Side-chain replacements in a nanobody designed against YbeY

The target is the bacterial endoribonuclease YbeY: MSVEITDEQDIPIDIDCLRSCLQSALGRVGMPDAEVSVLLTGDSRMAELNQTYRDLPETTDVLSFPMEDNLGEPFGCLLGDIVISVPTARQQAAEGLQNEVESLALHGLLHLLGHDHEAEGWESWNIALKELVSDE

The starting binder is a nanobody: QVQLQESGGGLVQAGGSLRLSCAASERTFHNYSVGWYRQAPGKEREFVATIRRFGRIYYADSVKGRFTISRDNAKNTVYLQMNSLKPEDTAVYYCAANVMRGGKSYSYWGQGTQVTVSS

In silico complex, binder last:
Amino acid sequence: MSVEITDEQDIPIDIDCLRSCLQSALGRVGMPDAEVSVLLTGDSRMAELNQTYRDLPETTDVLSFPMEDNLGEPFGCLLGDIVISVPTARQQAAEGLQNEVESLALHGLLHLLGHDHEAEGWESWNIALKELVSDE
Amino acid sequence: QVQLQESGGGLVQAGGSLRLSCAASERTFHNYSVGWYRQAPGKEREFVATIRRFGRIYYADSVKGRFTISRDNAKNTVYLQMNSLKPEDTAVYYCAANVMRGGKSYSYWGQGTQVTVSS
């Protein structure tokens, strides 16, 4: 499945809607076969990841982990991973938790595609995704 | 700094099974992508399987359906269950782990474990 979602936290999120949101975004940018993984987690694991990834010891709302390791793996279509802290999303949500999580996921996807600046079509993807995020 | 230790290799007859383990010294190992690679004598090292840091799994076509990668985050260990082994699977099997840190990718390799499949 092109969008895999792992939920390891307790606040209810509509996983099917989140998956559909990301699948729709991938279709709009011309990448319906691209793969992305999403982790829904809490602030403790997010703070650990943010410390490791950005050297910042606090939680954040979303992190993106682009596909950068090329140890000979056959990952033609994998863009990377998106991690969302659901408690942080709830704290900052203005128009409901589900909408906030979906917005963070779209921003995470934009960030993954932005790390591929030399990929063919990057400018078109970037414009399309910014339009989707701006409509929120 | 991460140190990886492979174990579980050995001699087995064709059709048999082995389970390899890759244990890590790092408490945040669950944030690493971990893979298995193998190198037969006279050949280049080749990809076998990987489990990404958040659970997505990939296999080489030559092992798909026969090998299963898994991880136990509580034990900081990744496993490769190898079933229906063939002589062509004979190789030194290496565990490798990757983490993103400070915007950079870092890879660490184990010393390898020998798997020999006799016909």

The site spans a target helix carrying R45, E48 and Y53, strands that mix hydrophobic and acidic side chains, and a loop from P66 to L78. The binder's CDR1 loop meets the helix, CDR2 covers the strands and part of the target loop, and CDR3 reaches both helix and loop. Numbering is sequential along each chain and follows no antibody scheme.

All structures and effects on binding here are computed, with none measured in a laboratory. Each design is built on and compared with the baseline, the best sequence so far.

Probably, N31D with S107M leaves the binder holding the target less tightly, as modelled. In CDR1, N31 hydrogen-bonds to the target's R45 and E48, while S107 in CDR3 only grazes target L71. Aspartate may be repelled by E48, though the two replacements cannot be judged separately.

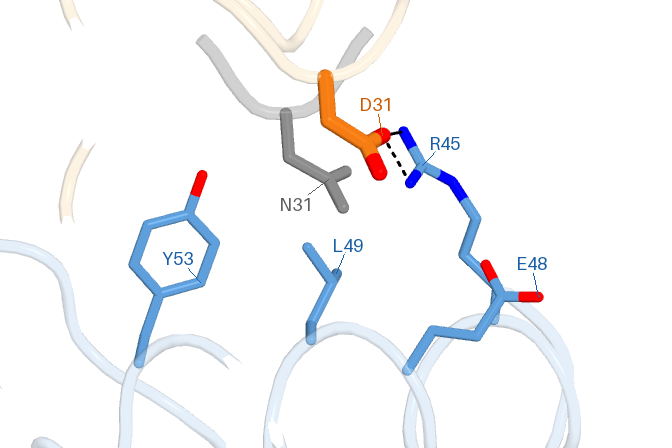
N31D beside target R45, E48, L49 and Y53, with the old side chain gray, the new one orange and target residues blue. In every panel, a dashed line is a polar contact in that particular model; only those that persist from model to model count as bonds in the text.

Following T50R, the binder is expected to bind less tightly. T50 in CDR2 hydrogen-bonds to target E73 and rests against F75. Arginine might seem a good partner for glutamate, but it may be too long for this spot. The variant has no reliable pose to confirm that.

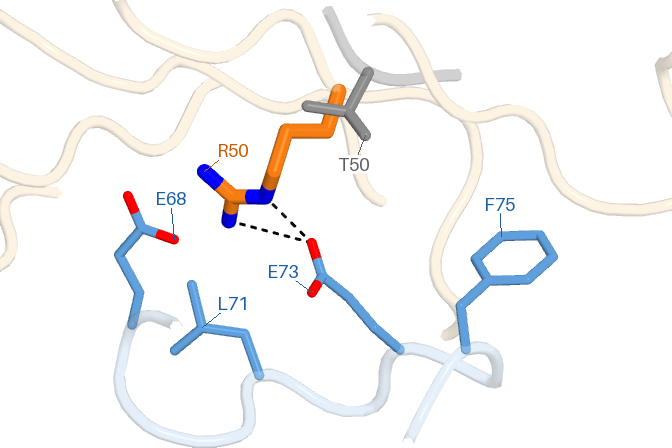
T50R with target E68, L71, E73 and F75.

Against the target, the design with T28Y and Y58R is predicted to perform worse than the baseline. T28 in CDR1 touches target E48, and Y58 in CDR2 hydrogen-bonds to target E35 while lying against F75 and L78. Losing that ring could cost hydrophobic contact, or the new tyrosine could crowd the helix.

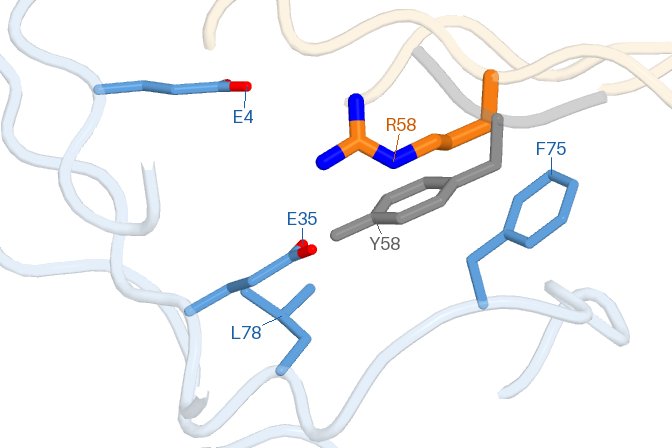
Y58R with target E4, E35, F75 and L78.

Computationally, the binder carrying Y58F and G103Y compares unfavorably with the baseline. Phenylalanine keeps the ring but lacks the hydroxyl that bonds to target E35. In CDR3, tyrosine puts bulk where a flexible glycine just brushes target Y53. Either could be responsible.

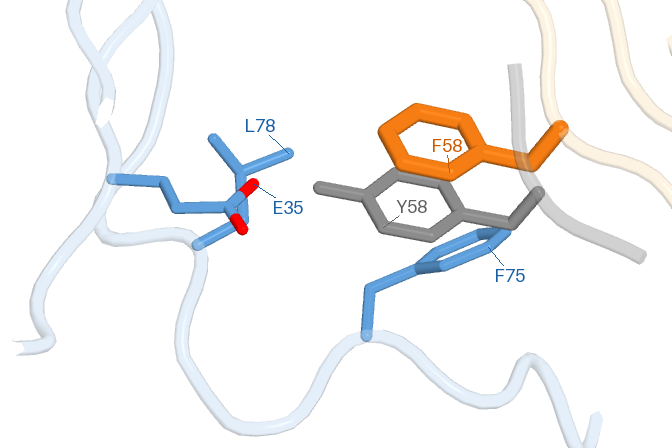
Y58F with target E35, F75 and L78.

It would seem that R56K with N98Y leaves predicted affinity lower. R56 in CDR2 forms salt bridges with target E4 and E35 and hydrogen-bonds to the backbone of M1 and V36. Lysine keeps the charge but probably cannot span so many partners. Tyrosine may also fit poorly where CDR3's N98 meets target D69.

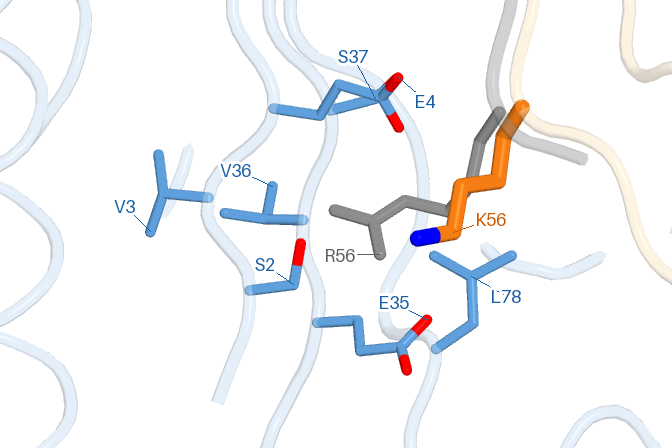
R56K with target E4, E35, V36 and S37.

Following G103N and S105L, the binder is expected to hold the target less tightly. Both CDR3 positions are peripheral, with G103 skimming target Y53 and S105 skimming E68 and D69. Such faint contacts do not explain the result.

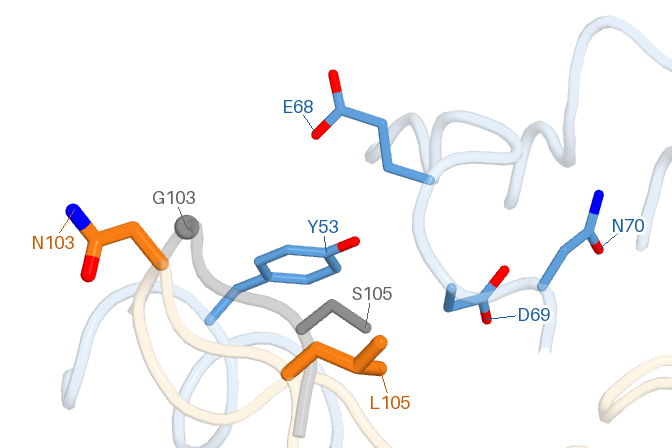
S105L and G103N with target Y53, E68, D69 and N70.

The design with R52K and R56K performs worse than the baseline in the prediction. R52 in CDR2 leans on target M67 and pairs with E73, while R56 ties into the acidic strands. Both charges survive, which suggests that arginine's reach or branched tip matters in at least one place.

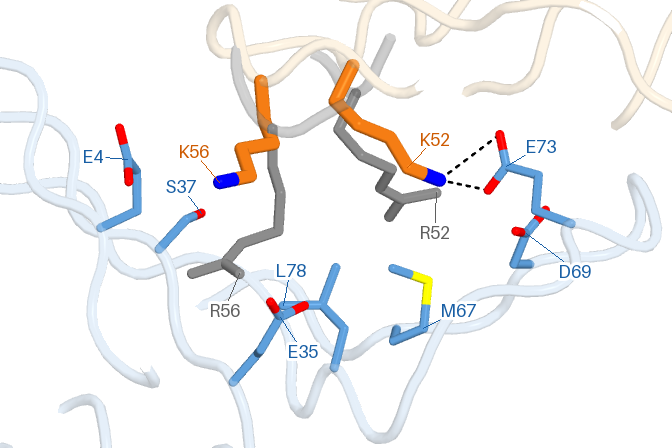
R56K and R52K with target E4, E35, M67 and E73.

Computationally, the binder carrying R56I and Y58R binds less favorably than the baseline. Isoleucine cannot form salt bridges with target E4 and E35, and the ring against target F75 and L78 is gone too. An arginine two positions along apparently does not compensate.

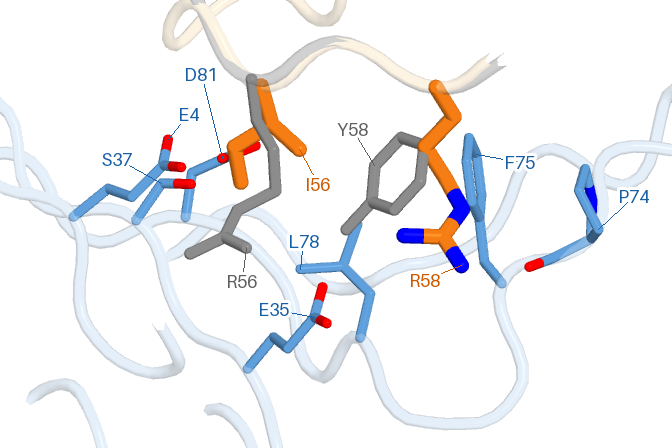
R56I and Y58R laid onto the baseline's pose, with target E4, E35, F75 and L78.

It would seem that N31F with N98S lowers the computed affinity. Phenylalanine offers hydrophobic surface near target L49 but cannot hydrogen-bond to R45 and E48, and serine may fall short of target D69. Neither effect is isolated here.

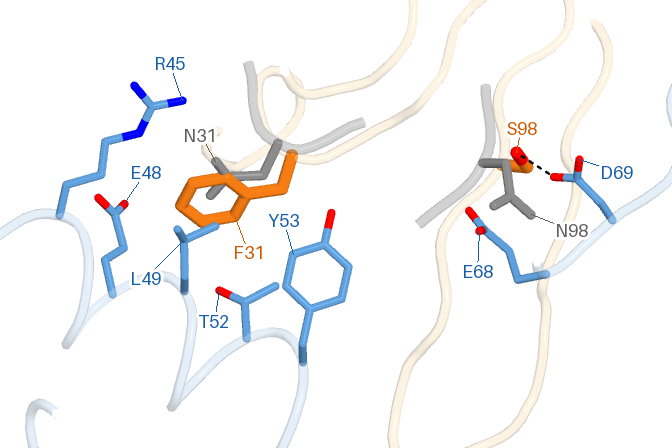
N31F and N98S with target R45, E48, L49 and D69.

Probably, N31T alone leaves the modelled binding weaker. Threonine is small and polar too, but it branches near the backbone and has no amide. The likely lesson is that asparagine, both a donor and an acceptor, has the geometry to engage target R45 and E48 together.

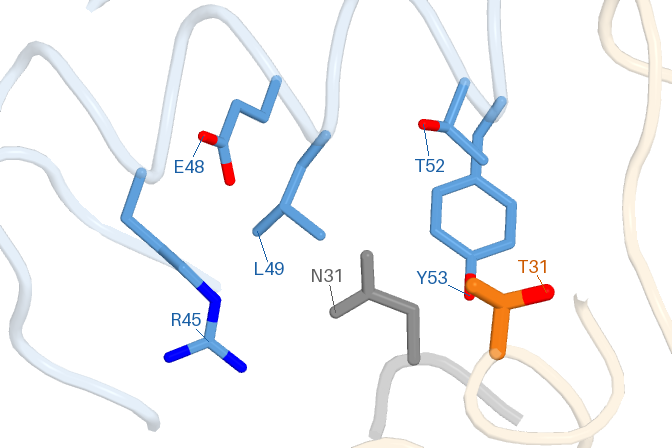
N31T with target R45, E48, L49, T52 and Y53.

Against the target, the design with N31F and M100L is predicted to trail the baseline. It again gives up the amide facing the helix, and it reshapes the hydrophobic CDR3 side chain that lies against target Y53 and F65. The paired result cannot say what leucine does by itself.

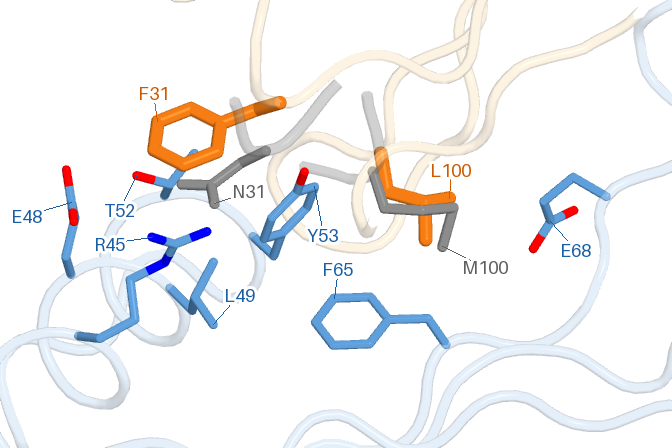
N31F and M100L with target R45, E48, Y53 and F65.

Computationally, the binder carrying G102A compares favorably with the baseline, and it becomes the new one. This CDR3 residue makes the same backbone-to-backbone hydrogen bond with target Y53 before and after, so alanine may help by restricting the loop's flexibility.

Contacts also shift elsewhere. Binder R52 switches its salt bridge from target E73 to E68, and both R52 and R56 settle against target L78. Binder Y58 loses its hydrogen bond to target E35, and binder N98 its contact with target D69.

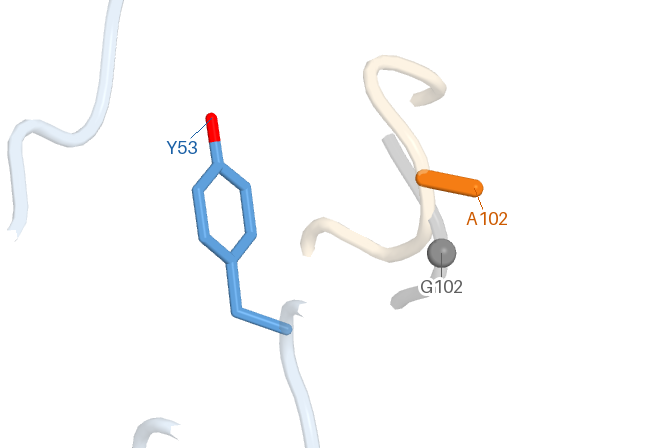
G102A with target Y53.

It would seem that H30E with R56G leaves predicted affinity far lower. H30 in CDR1 hydrogen-bonds to target E48, so glutamate would bring like charges together. Glycine removes the whole R56 side chain, which in this baseline also bonds to target S37. Both could contribute.

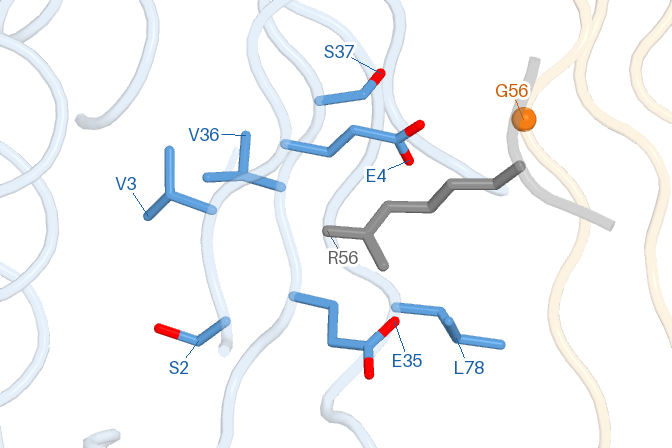
R56G with target E4, E35, V36 and S37.

Probably, R56L leaves the binder much more weakly attached, as modelled. Leucine could still touch target L78, but it cannot pair with E4 and E35 or hydrogen-bond to S37 and the target backbone. As a lone replacement, it is good evidence that this polar network matters.

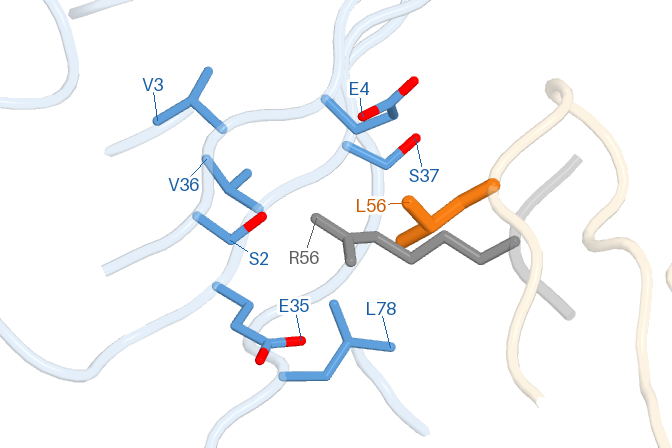
R56L with target E4, E35, S37 and L78.

Following F54R, the binder is expected to bind far less tightly. F54 in CDR2 nestles among the target's L39, L49, F65 and V83, with R45 and D81 alongside. Burying a charge in this mostly hydrophobic patch is presumably costly, even with an aspartate nearby.

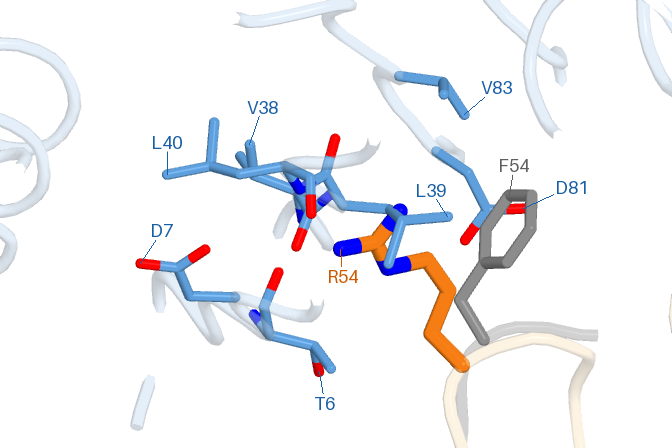
F54R laid onto the baseline's pose, with target T6, L39, D81 and V83.

The design with Y59F and R101K is predicted to perform worse than the baseline. Position 59 in CDR2 loses its glancing contact with target P74, while the CDR3 lysine rests on target T52 as arginine does. Elsewhere, binder Y58 regains its bond to target E35, but R52 and R56 slip off the target's M67 and L78, respectively. These and other mixed shifts give no clear cause.

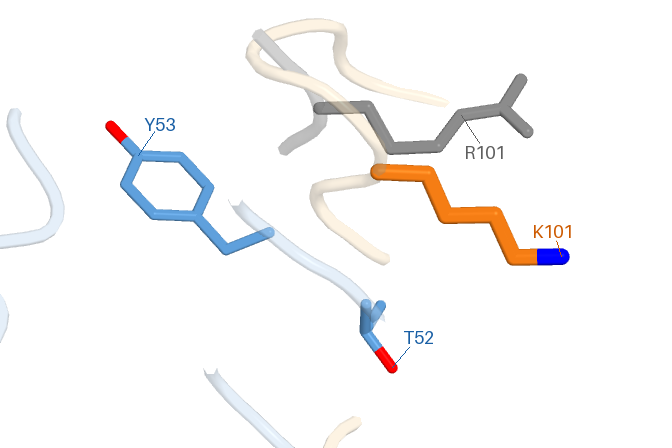
R101K with target T52 and Y53.

Computationally, the binder carrying R53A and R56N compares very unfavorably with the baseline. CDR2 loses two positive charges, one paired with target D81 and the other with E4 and E35. Asparagine can hydrogen-bond, but being short and neutral, it is probably a poor stand-in.

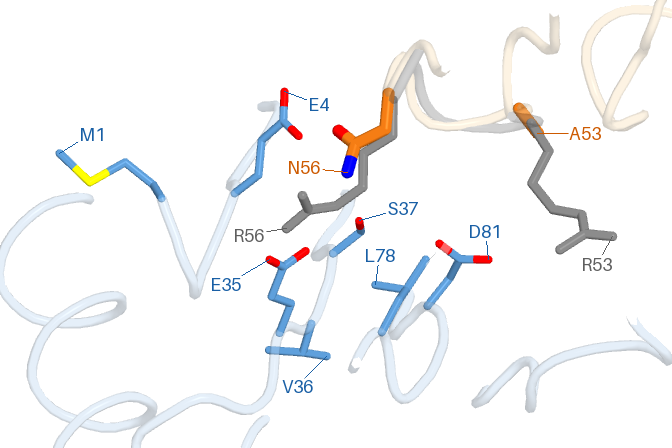
R56N and R53A laid onto the baseline's pose, with target E4, E35 and D81.

It would seem that S33N with M100L leaves predicted affinity far higher, and both are kept. In CDR1, S33 has no lasting contact, whereas the longer asparagine hydrogen-bonds to target E68. In CDR3, M100 touches target Y53 and P66 in the baseline, and leucine adds F65 and E68.

Around them, binder R53 gains a salt bridge to target E68 and binder N98 bonds to the backbone of target D69, while binder F54 loses contact with target R45 and F65. A closer fit around E68 may explain the gain. Neither replacement can take sole credit, especially as M100L also appears in a lower-ranked design with N31F.

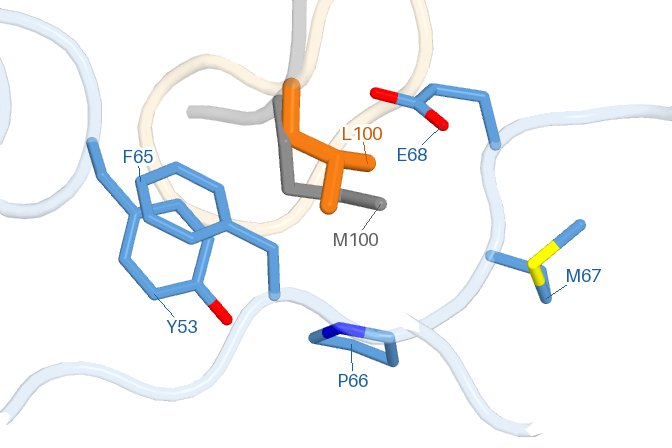
M100L with target Y53, F65, P66, M67 and E68.

The best design overall carries S33N, M100L and G102A. It ranks far above the start, with a moderately confident predicted interface: QVQLQESGGGLVQAGGSLRLSCAASERTFHNYNVGWYRQAPGKEREFVATIRRFGRIYYADSVKGRFTISRDNAKNTVYLQMNSLKPEDTAVYYCAANVLRAGKSYSYWGQGTQVTVSS

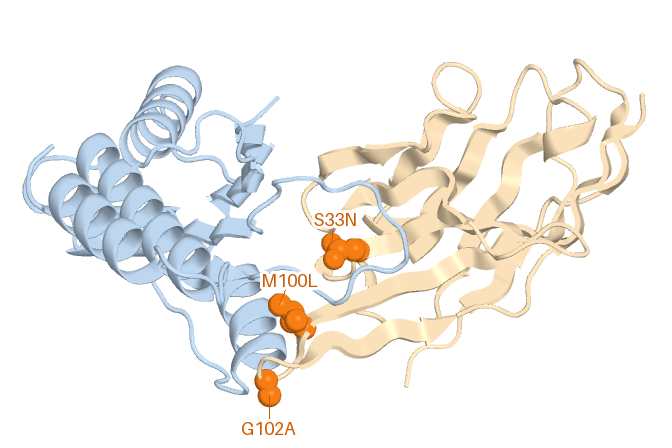
The final complex, with the target pale blue, the binder pale orange and side chains that differ from the start as orange spheres.

For this target, the predictions favor a CDR2 that matches both the acidic and the hydrophobic parts of the site. That means arginine at 56 for the pocket around target E35, phenylalanine at 54 for target L39, L49 and V83, and a compact threonine at 50. Arginines at 52 and 53, facing target E68 and D81, and tyrosine at 58 also look worth keeping, though that evidence comes from paired replacements.

In the other loops, they favor asparagine at 31 against the helix, alanine at 102 beside target Y53, and asparagine at 33 together with leucine at 100 around target E68. They disfavor giving up the arginine at 56 or the amide at 31, and placing arginine at 50 or 54. Even mild replacements such as N31T can lower predicted binding, so a side chain's shape deserves as much attention as its polarity.